The target is an AlpA family phage regulatory protein from Pseudomonadota, possibly a single domain of it.

Target sequence: MQPEIKILRITALANKLSISRSTIYDWLNPHSPRFDESFPKPIKLGQSSTGWLSNHVDDWLQAKFLEQHSASEDLQ

Starting binder sequence: SLAEEIRNLKAMIAITARIVKETKAVLAKVRARKAAKEKAKAKSKEEKQELQELKTEEEENEFDIKYYGMEYEIYLERLRALQ

Predicted starting complex, target first:
């Protein structure tokens, strides 16, 4: 099975991650205490749309999983 | 170079400002269409789907305005720091 690469607008991204749009905004905002520099920035697609490549989001999720798994092993 | 960085920041400020202005105009049209659809009280499956699509479009344009507005402010901060 091969994952599809598609463009996720903010509503689709929020649904995919099961989080609010405001959380995604805070991850992108360097002035937010929830800022996450590793979170992929969206790309501008022509004149009227901004979105994320789904594979970049999937890669970021994988990195977060591995980071938390490693941190849990250290605590044990 | 410093001069090149300043030129690039000024260009990005202008670009992000334009995107915000254009997106606000789109958002105003989407909101007007959504309000008209809600007032019509139409209940067909197609009409309900159209209303949901407008709600989604509204949310997407609202996010874009917030995001590019933030980018504009960050570029402006960087430019001020170089001057």

All structures and binding effects here are computed estimates that only experiments could confirm.

Round 1. With E60W, the binder is predicted to hold the target about as firmly as the reference, the best design so far and at this point the starting one. The glutamate, on the binder's second helix, lies against target R9, I10 and T11, forming a salt bridge with R9 and a hydrogen bond with T11. Tryptophan keeps only a contact with R9. Elsewhere the binder loses contacts, including the salt bridge from its D64 to target R9, but gains hydrogen bonds from its E59 to target T11 and from its N61 to target S48. The gains may offset the losses, and E60 stays.

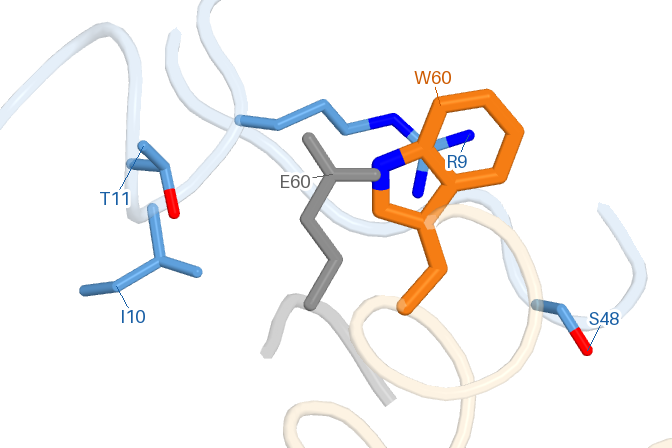
E60W beside target R9, I10, T11 and S48, with the old side chain in gray, the new one in orange and target residues in blue. The close-ups each come from a single predicted structure, whose polar contacts are dashed; the text goes by what most predictions agree on, which may be fewer bonds.

Round 2. If Y67P is introduced, the computed verdict for binding is severe impairment. Binder Y67, further along the second helix, rests against target L28 and P42, and with proline there the complex has no reliable modelled arrangement. Proline removes both the ring and a backbone NH that the helix needs, so either loss could be responsible.

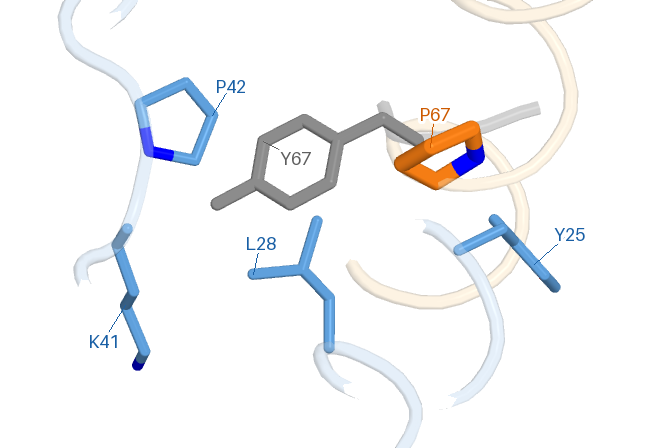
Y67P laid onto the earlier design's pose, near target Y25, L28, K41 and P42.

Round 3. The Y67Q variant shows much poorer predicted binding. Again the binder cannot be placed on the target with confidence. Glutamine sits comfortably in helices, which points to the side chain itself: a flexible, polar amide is probably a poor substitute for a ring against the nonpolar target L28 and P42.

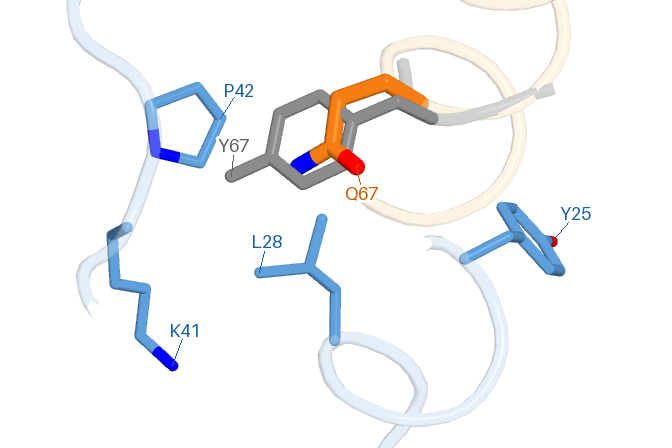
Y67Q with target Y25, L28, K41 and P42.

Round 4. The binder carrying Y67F roughly matches the reference in predicted binding. Phenylalanine meets target L28 and P42 just as tyrosine does. The two differ only by a hydroxyl, so the ring appears to supply what matters here. With no clear gain, the reference keeps Y67.

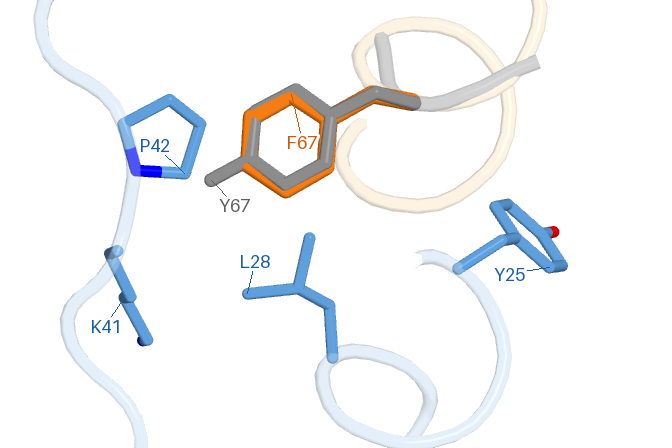
Y67F alongside target Y25, L28, K41 and P42.

Round 5. Predicted affinity following F63R decreases sharply. Binder F63, one helical turn before Y67, nestles against target I10, Y25 and W52, a patch of aliphatic and aromatic side chains. The arginine variant finds no dependable binding position. Burying a charge in this patch would cost its hydration, and the nearby target R9 and R21 may repel it as well.

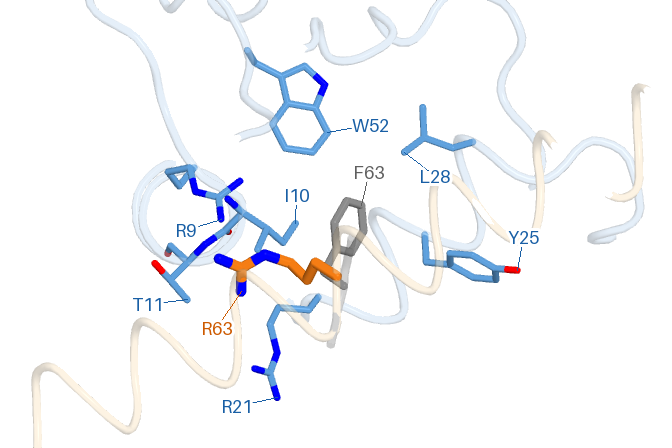
F63R laid onto the earlier design's pose, among target R9, I10, R21, Y25, L28 and W52.

Round 6. With F63L, the binder is predicted to hold the target far less firmly. Leucine is nonpolar and favors helices, yet the phenylalanine's contacts with target I10, Y25 and W52 give way to an uncertain placement of the binder. Hydrophobicity alone seems insufficient, and the site may need the size and flat face of a ring.

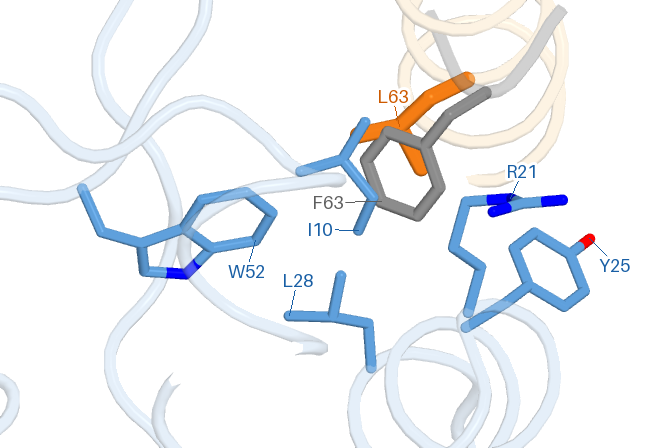
F63L with target I10, R21, Y25, L28 and W52.

Round 7. If K66P is introduced, the expected result is impaired binding. Binder K66 leans on target Y25, and proline still touches that residue. Nearby, binder F63 gains a contact with target I24, while binder E60 stops pressing against target T11. These small shifts explain little. A likelier cause is backbone strain from a proline inside the helix that carries most of the interface.

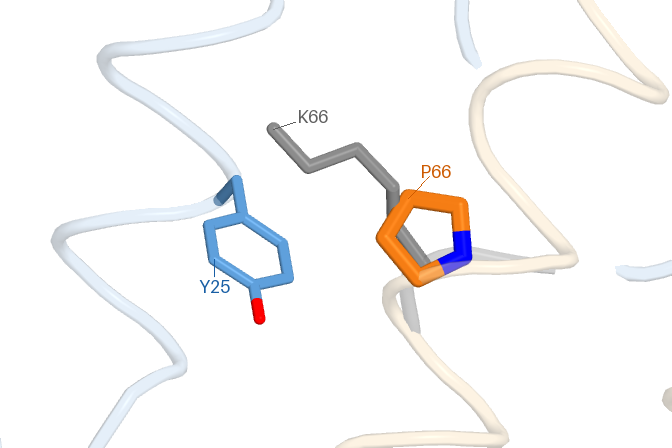
K66P next to target Y25.

Round 8. The E59W variant shows much poorer predicted binding. Binder E59 lies along target R21 and forms a salt bridge with it. Tryptophan remains against R21 and adds a hydrogen bond involving the backbone, but the charge pairing is gone. That loss may contribute, as may the difficulty of fitting a rigid, bulky ring here, though the contacts alone do not account for so large a drop.

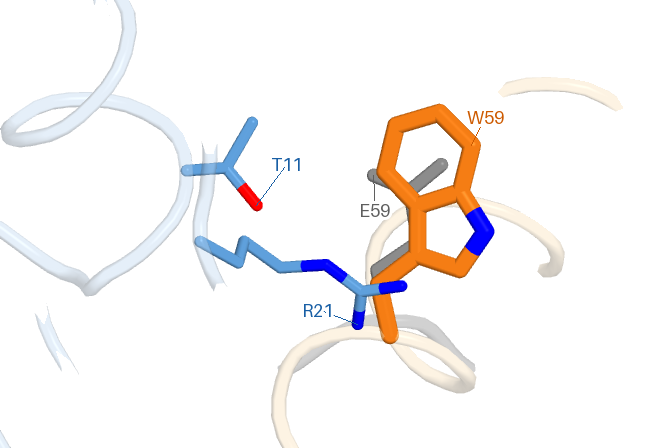
E59W beside target T11 and R21.

Round 9. The binder carrying Y67A falls far below the reference in predicted binding. No convincing complex emerges once the ring that meets target L28 and P42 is cut back to a methyl group. Alanine favors helices and adds no polar group, so this is the clearest sign yet that the ring's packing helps anchor the binder.

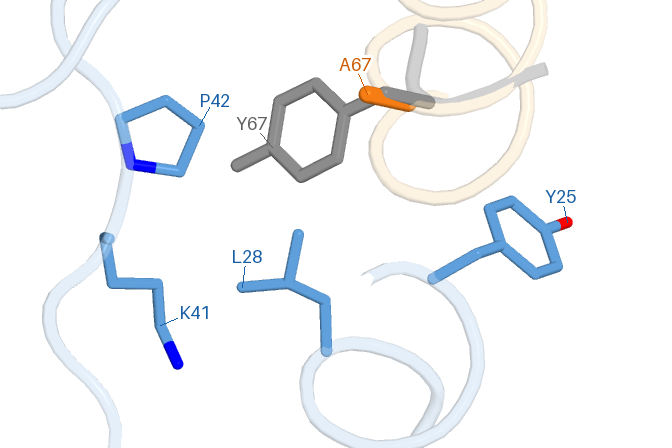
Y67A near target Y25, L28, K41 and P42.

Round 10. Predicted affinity following Y67I decreases. In place of tyrosine's packing against target L28 and P42, isoleucine only grazes target Y25, L28 and T50. The interface also shifts: binder I19, on the first helix, trades target K44 for S48, and binder D64 gains a contact with target S49 and a hydrogen bond to the backbone of target T50. A branched nonpolar side chain seems to recover part of the ring's role but lacks its reach.

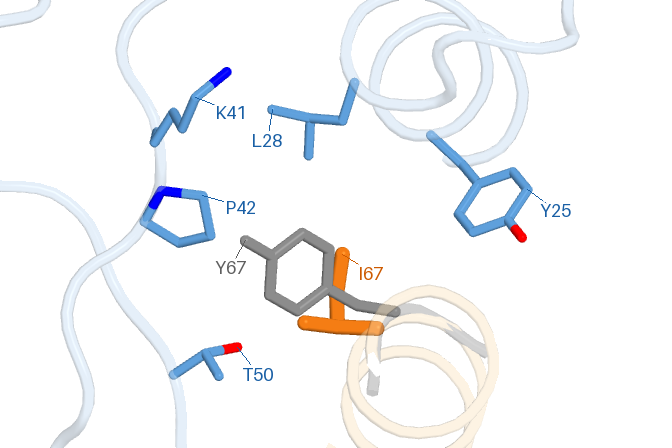
Y67I with target Y25, L28, K41, P42 and T50.

Round 11. With K66A, the binder is predicted to hold the target about as firmly as before. Alanine still touches target Y25, so the lysine's length and charge appear dispensable. Binder E60 loses its packing against target T11, as it does with K66P, but here without an evident cost. This supports the idea that proline's penalty comes from the backbone. The reference keeps K66.

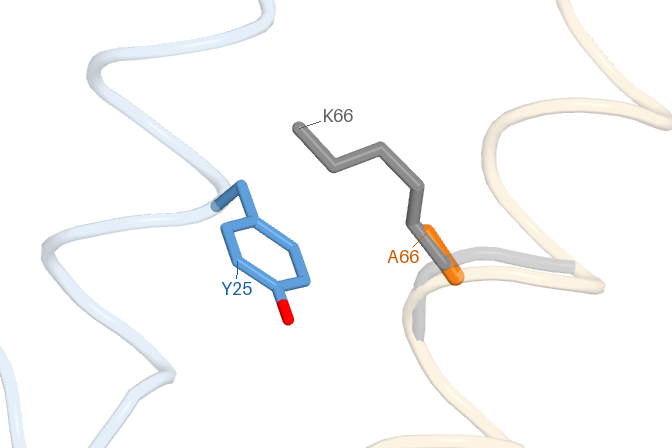
K66A next to target Y25.

Round 12. If F63M is introduced, the computed verdict is a large impairment of binding. Methionine retains the contacts with target I10, Y25 and W52, extends to target P42 and T50, and adds a backbone-mediated hydrogen bond with target Y25. Binder N61 also gains a hydrogen bond to target S48. However, binder E60 lets go of target T11, and binder D64 loses its salt bridge with target R9. A flexible chain can evidently touch more residues and still fare worse, perhaps because it seats the helix less precisely than a ring.

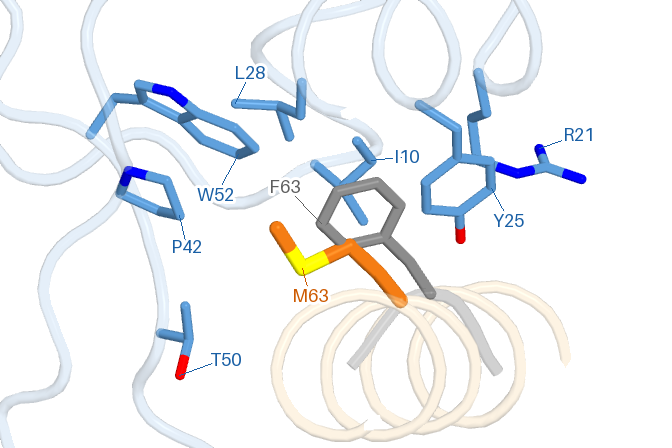
F63M among target I10, R21, Y25, L28, P42, T50 and W52.

Round 13. The E60N variant shows better predicted binding. Asparagine gives up the salt bridge with target R9 but still lies against target R9, I10 and T11. It keeps a hydrogen bond to the T11 side chain and adds one to the T11 backbone. The shorter, neutral amide can both donate and accept hydrogen bonds, and it probably fits this spot with a lower cost for shedding water than a carboxylate pays. As in round 1, the salt bridge from this position proves expendable. E60N is carried forward as the new reference.

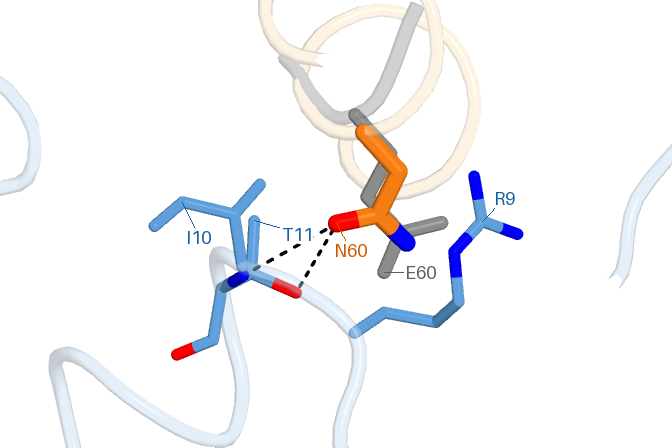
E60N with target R9, I10 and T11.

Round 14. The binder carrying E59R roughly matches the new reference in predicted binding. In that reference, binder E59 touches target T11 and R21 and pairs with the charge of R21. Arginine keeps both contacts while placing a positive charge close to R21. Since even charge reversal is tolerated, the lost salt bridge is unlikely to explain E59W by itself. Shape and flexibility may matter more, although the two edits are made on slightly different binders. E59 stays.

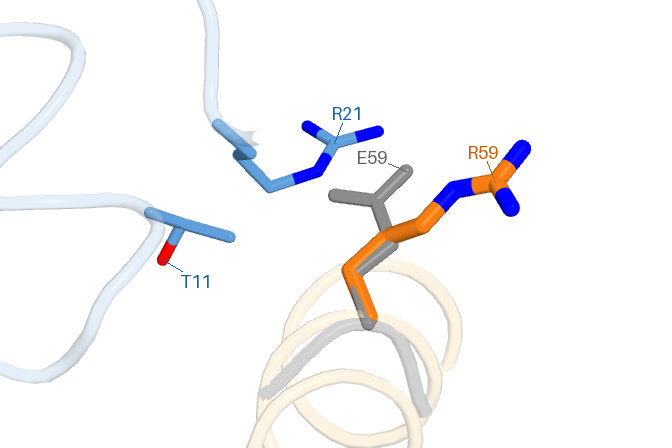
E59R beside target T11 and R21.

Round 15. Predicted affinity following M70A decreases steeply. Binder M70, one turn beyond Y67, spans target Y25, L28 and N29, where a target helix runs into a loop. Alanine reaches only Y25. The long nonpolar side chain probably completes the hydrophobic face formed by binder F63 and Y67, and shortening it leaves part of that surface uncovered.

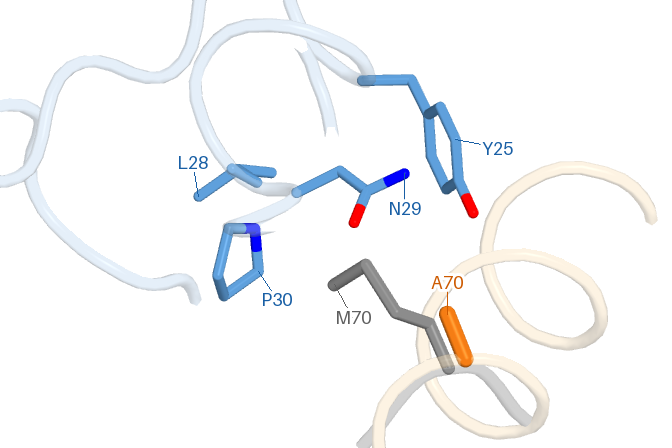
M70A near target Y25, L28, N29 and P30.

Round 16. With Y67R, the binder is predicted to hold the target far less firmly. The tyrosine's contacts with target L28 and P42 are replaced by no trustworthy bound arrangement. Arginine has ample length and a flat end group, but its charge is probably unwelcome on this nonpolar surface, especially near target K41.

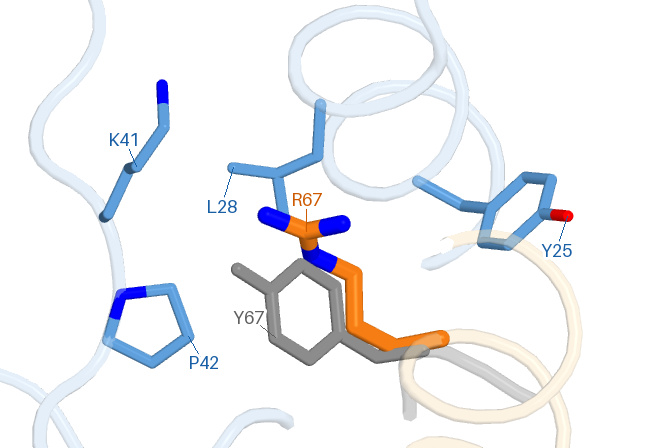
Y67R with target Y25, L28, K41 and P42.

Round 17. If Y67H is introduced, the expected result is severely impaired binding. Histidine still lies against target L28 and P42, so the contact partners do not explain the drop. Its ring is smaller and more polar than that of tyrosine or phenylalanine. Taken together, the variants at this position suggest a need for a large, mostly nonpolar aromatic ring.

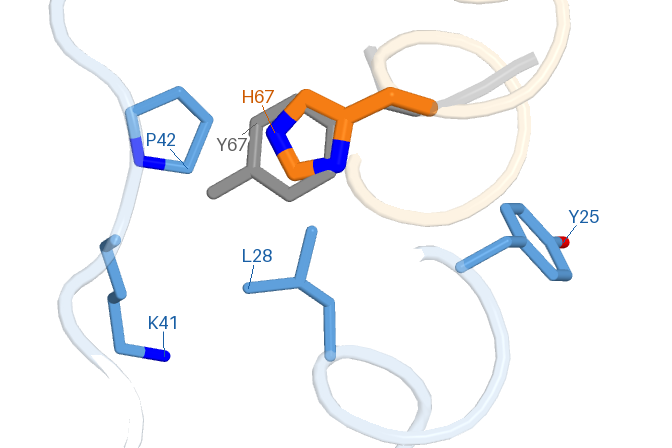
Y67H alongside target Y25, L28, K41 and P42.

Round 18. The F63W variant shows better predicted binding. Tryptophan preserves the contacts with target I10, Y25 and W52 and extends to target R21, I24 and L28. It also forms a hydrogen bond with the backbone of R21, presumably through its indole NH. Binder E59 no longer packs against target R21, though their salt bridge remains. The larger rigid ring seems to fill the site more completely while satisfying its own polar group, consistent with the poor results for leucine, methionine and arginine. F63W joins E60N in the reference.

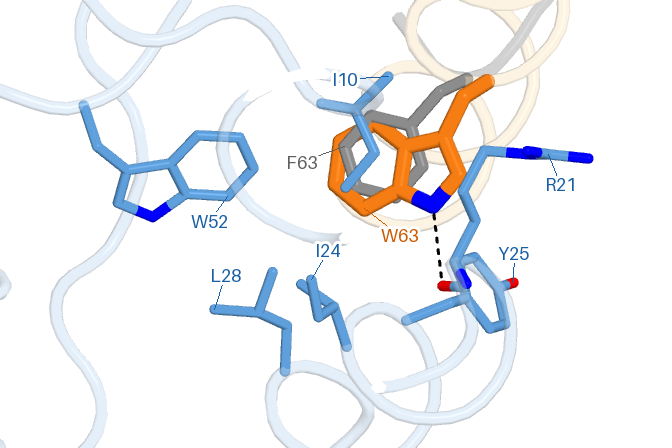
F63W among target I10, R21, I24, Y25, L28 and W52.

Round 19. The binder carrying A25K roughly matches the reference in predicted binding. Binder position 25 is on the first helix, and neither alanine nor lysine makes a lasting contact with the target there. The added charge probably just faces solvent, and the edit is not kept.

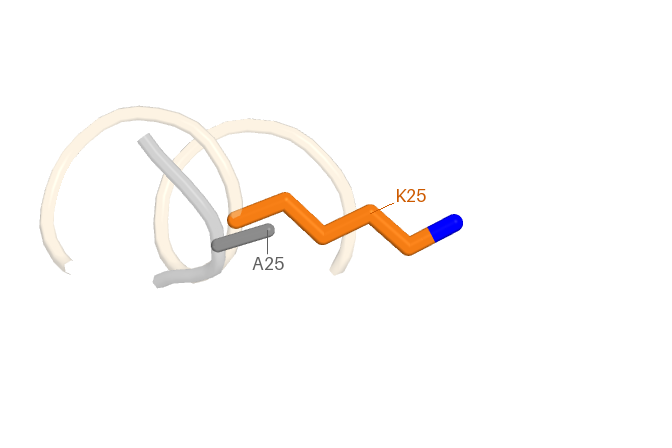
A25K, with no target residue close enough to be drawn.

The best design overall is E60N/F63W. It is predicted to bind better than the starting design, and its interface is modelled with confidence.

Final binder sequence: SLAEEIRNLKAMIAITARIVKETKAVLAKVRARKAAKEKAKAKSKEEKQELQELKTEEENNEWDIKYYGMEYEIYLERLRALQ

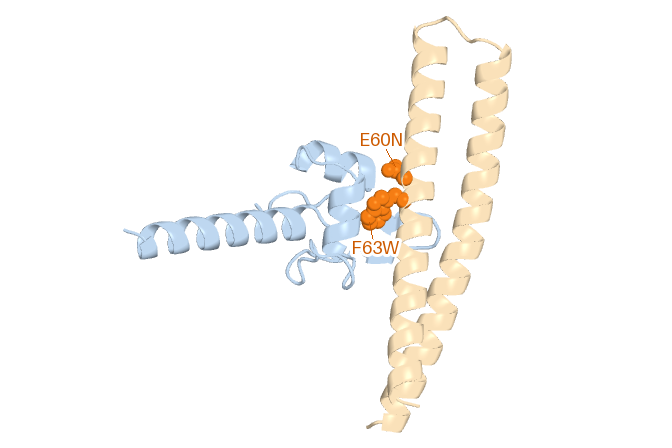
The whole final complex, with the target in pale blue, the binder in pale orange and the changed side chains, N60 and W63, as orange spheres.

Against this target, the predictions favor a helix that presents a hydrophobic face at binder positions 63, 67 and 70. Position 63 needs a large aromatic residue, ideally tryptophan, to fill the site formed by target I10, I24, Y25, L28 and W52 and to hydrogen bond with the backbone of target R21. Position 67 needs tyrosine or phenylalanine against target L28 and P42. Position 70 does far better with methionine, which reaches target Y25, L28 and N29, than with alanine.

Beside this face, the predictions favor a compact, neutral amide at binder position 60, hydrogen bonded to both the side chain and backbone of target T11. Binder position 59 accepts a flexible residue of either charge, position 66 accepts lysine or alanine, and position 25 appears to matter little. The final model also has salt bridges from binder E57 and D64 to target R9, and a hydrogen bond from binder E77 to target H31. Binder I19, T56, Y68 and I74 rest on target K44, T11, T50 and P30, respectively. These supporting positions are not edited, so their importance remains unknown.

The predictions argue against proline within the interface helix, tryptophan at binder position 59, and trimming position 70 to alanine. Above all, they disfavor replacing the rings at binder positions 63 and 67 with smaller, aliphatic, more polar or charged side chains, even when the replacement touches the same target residues.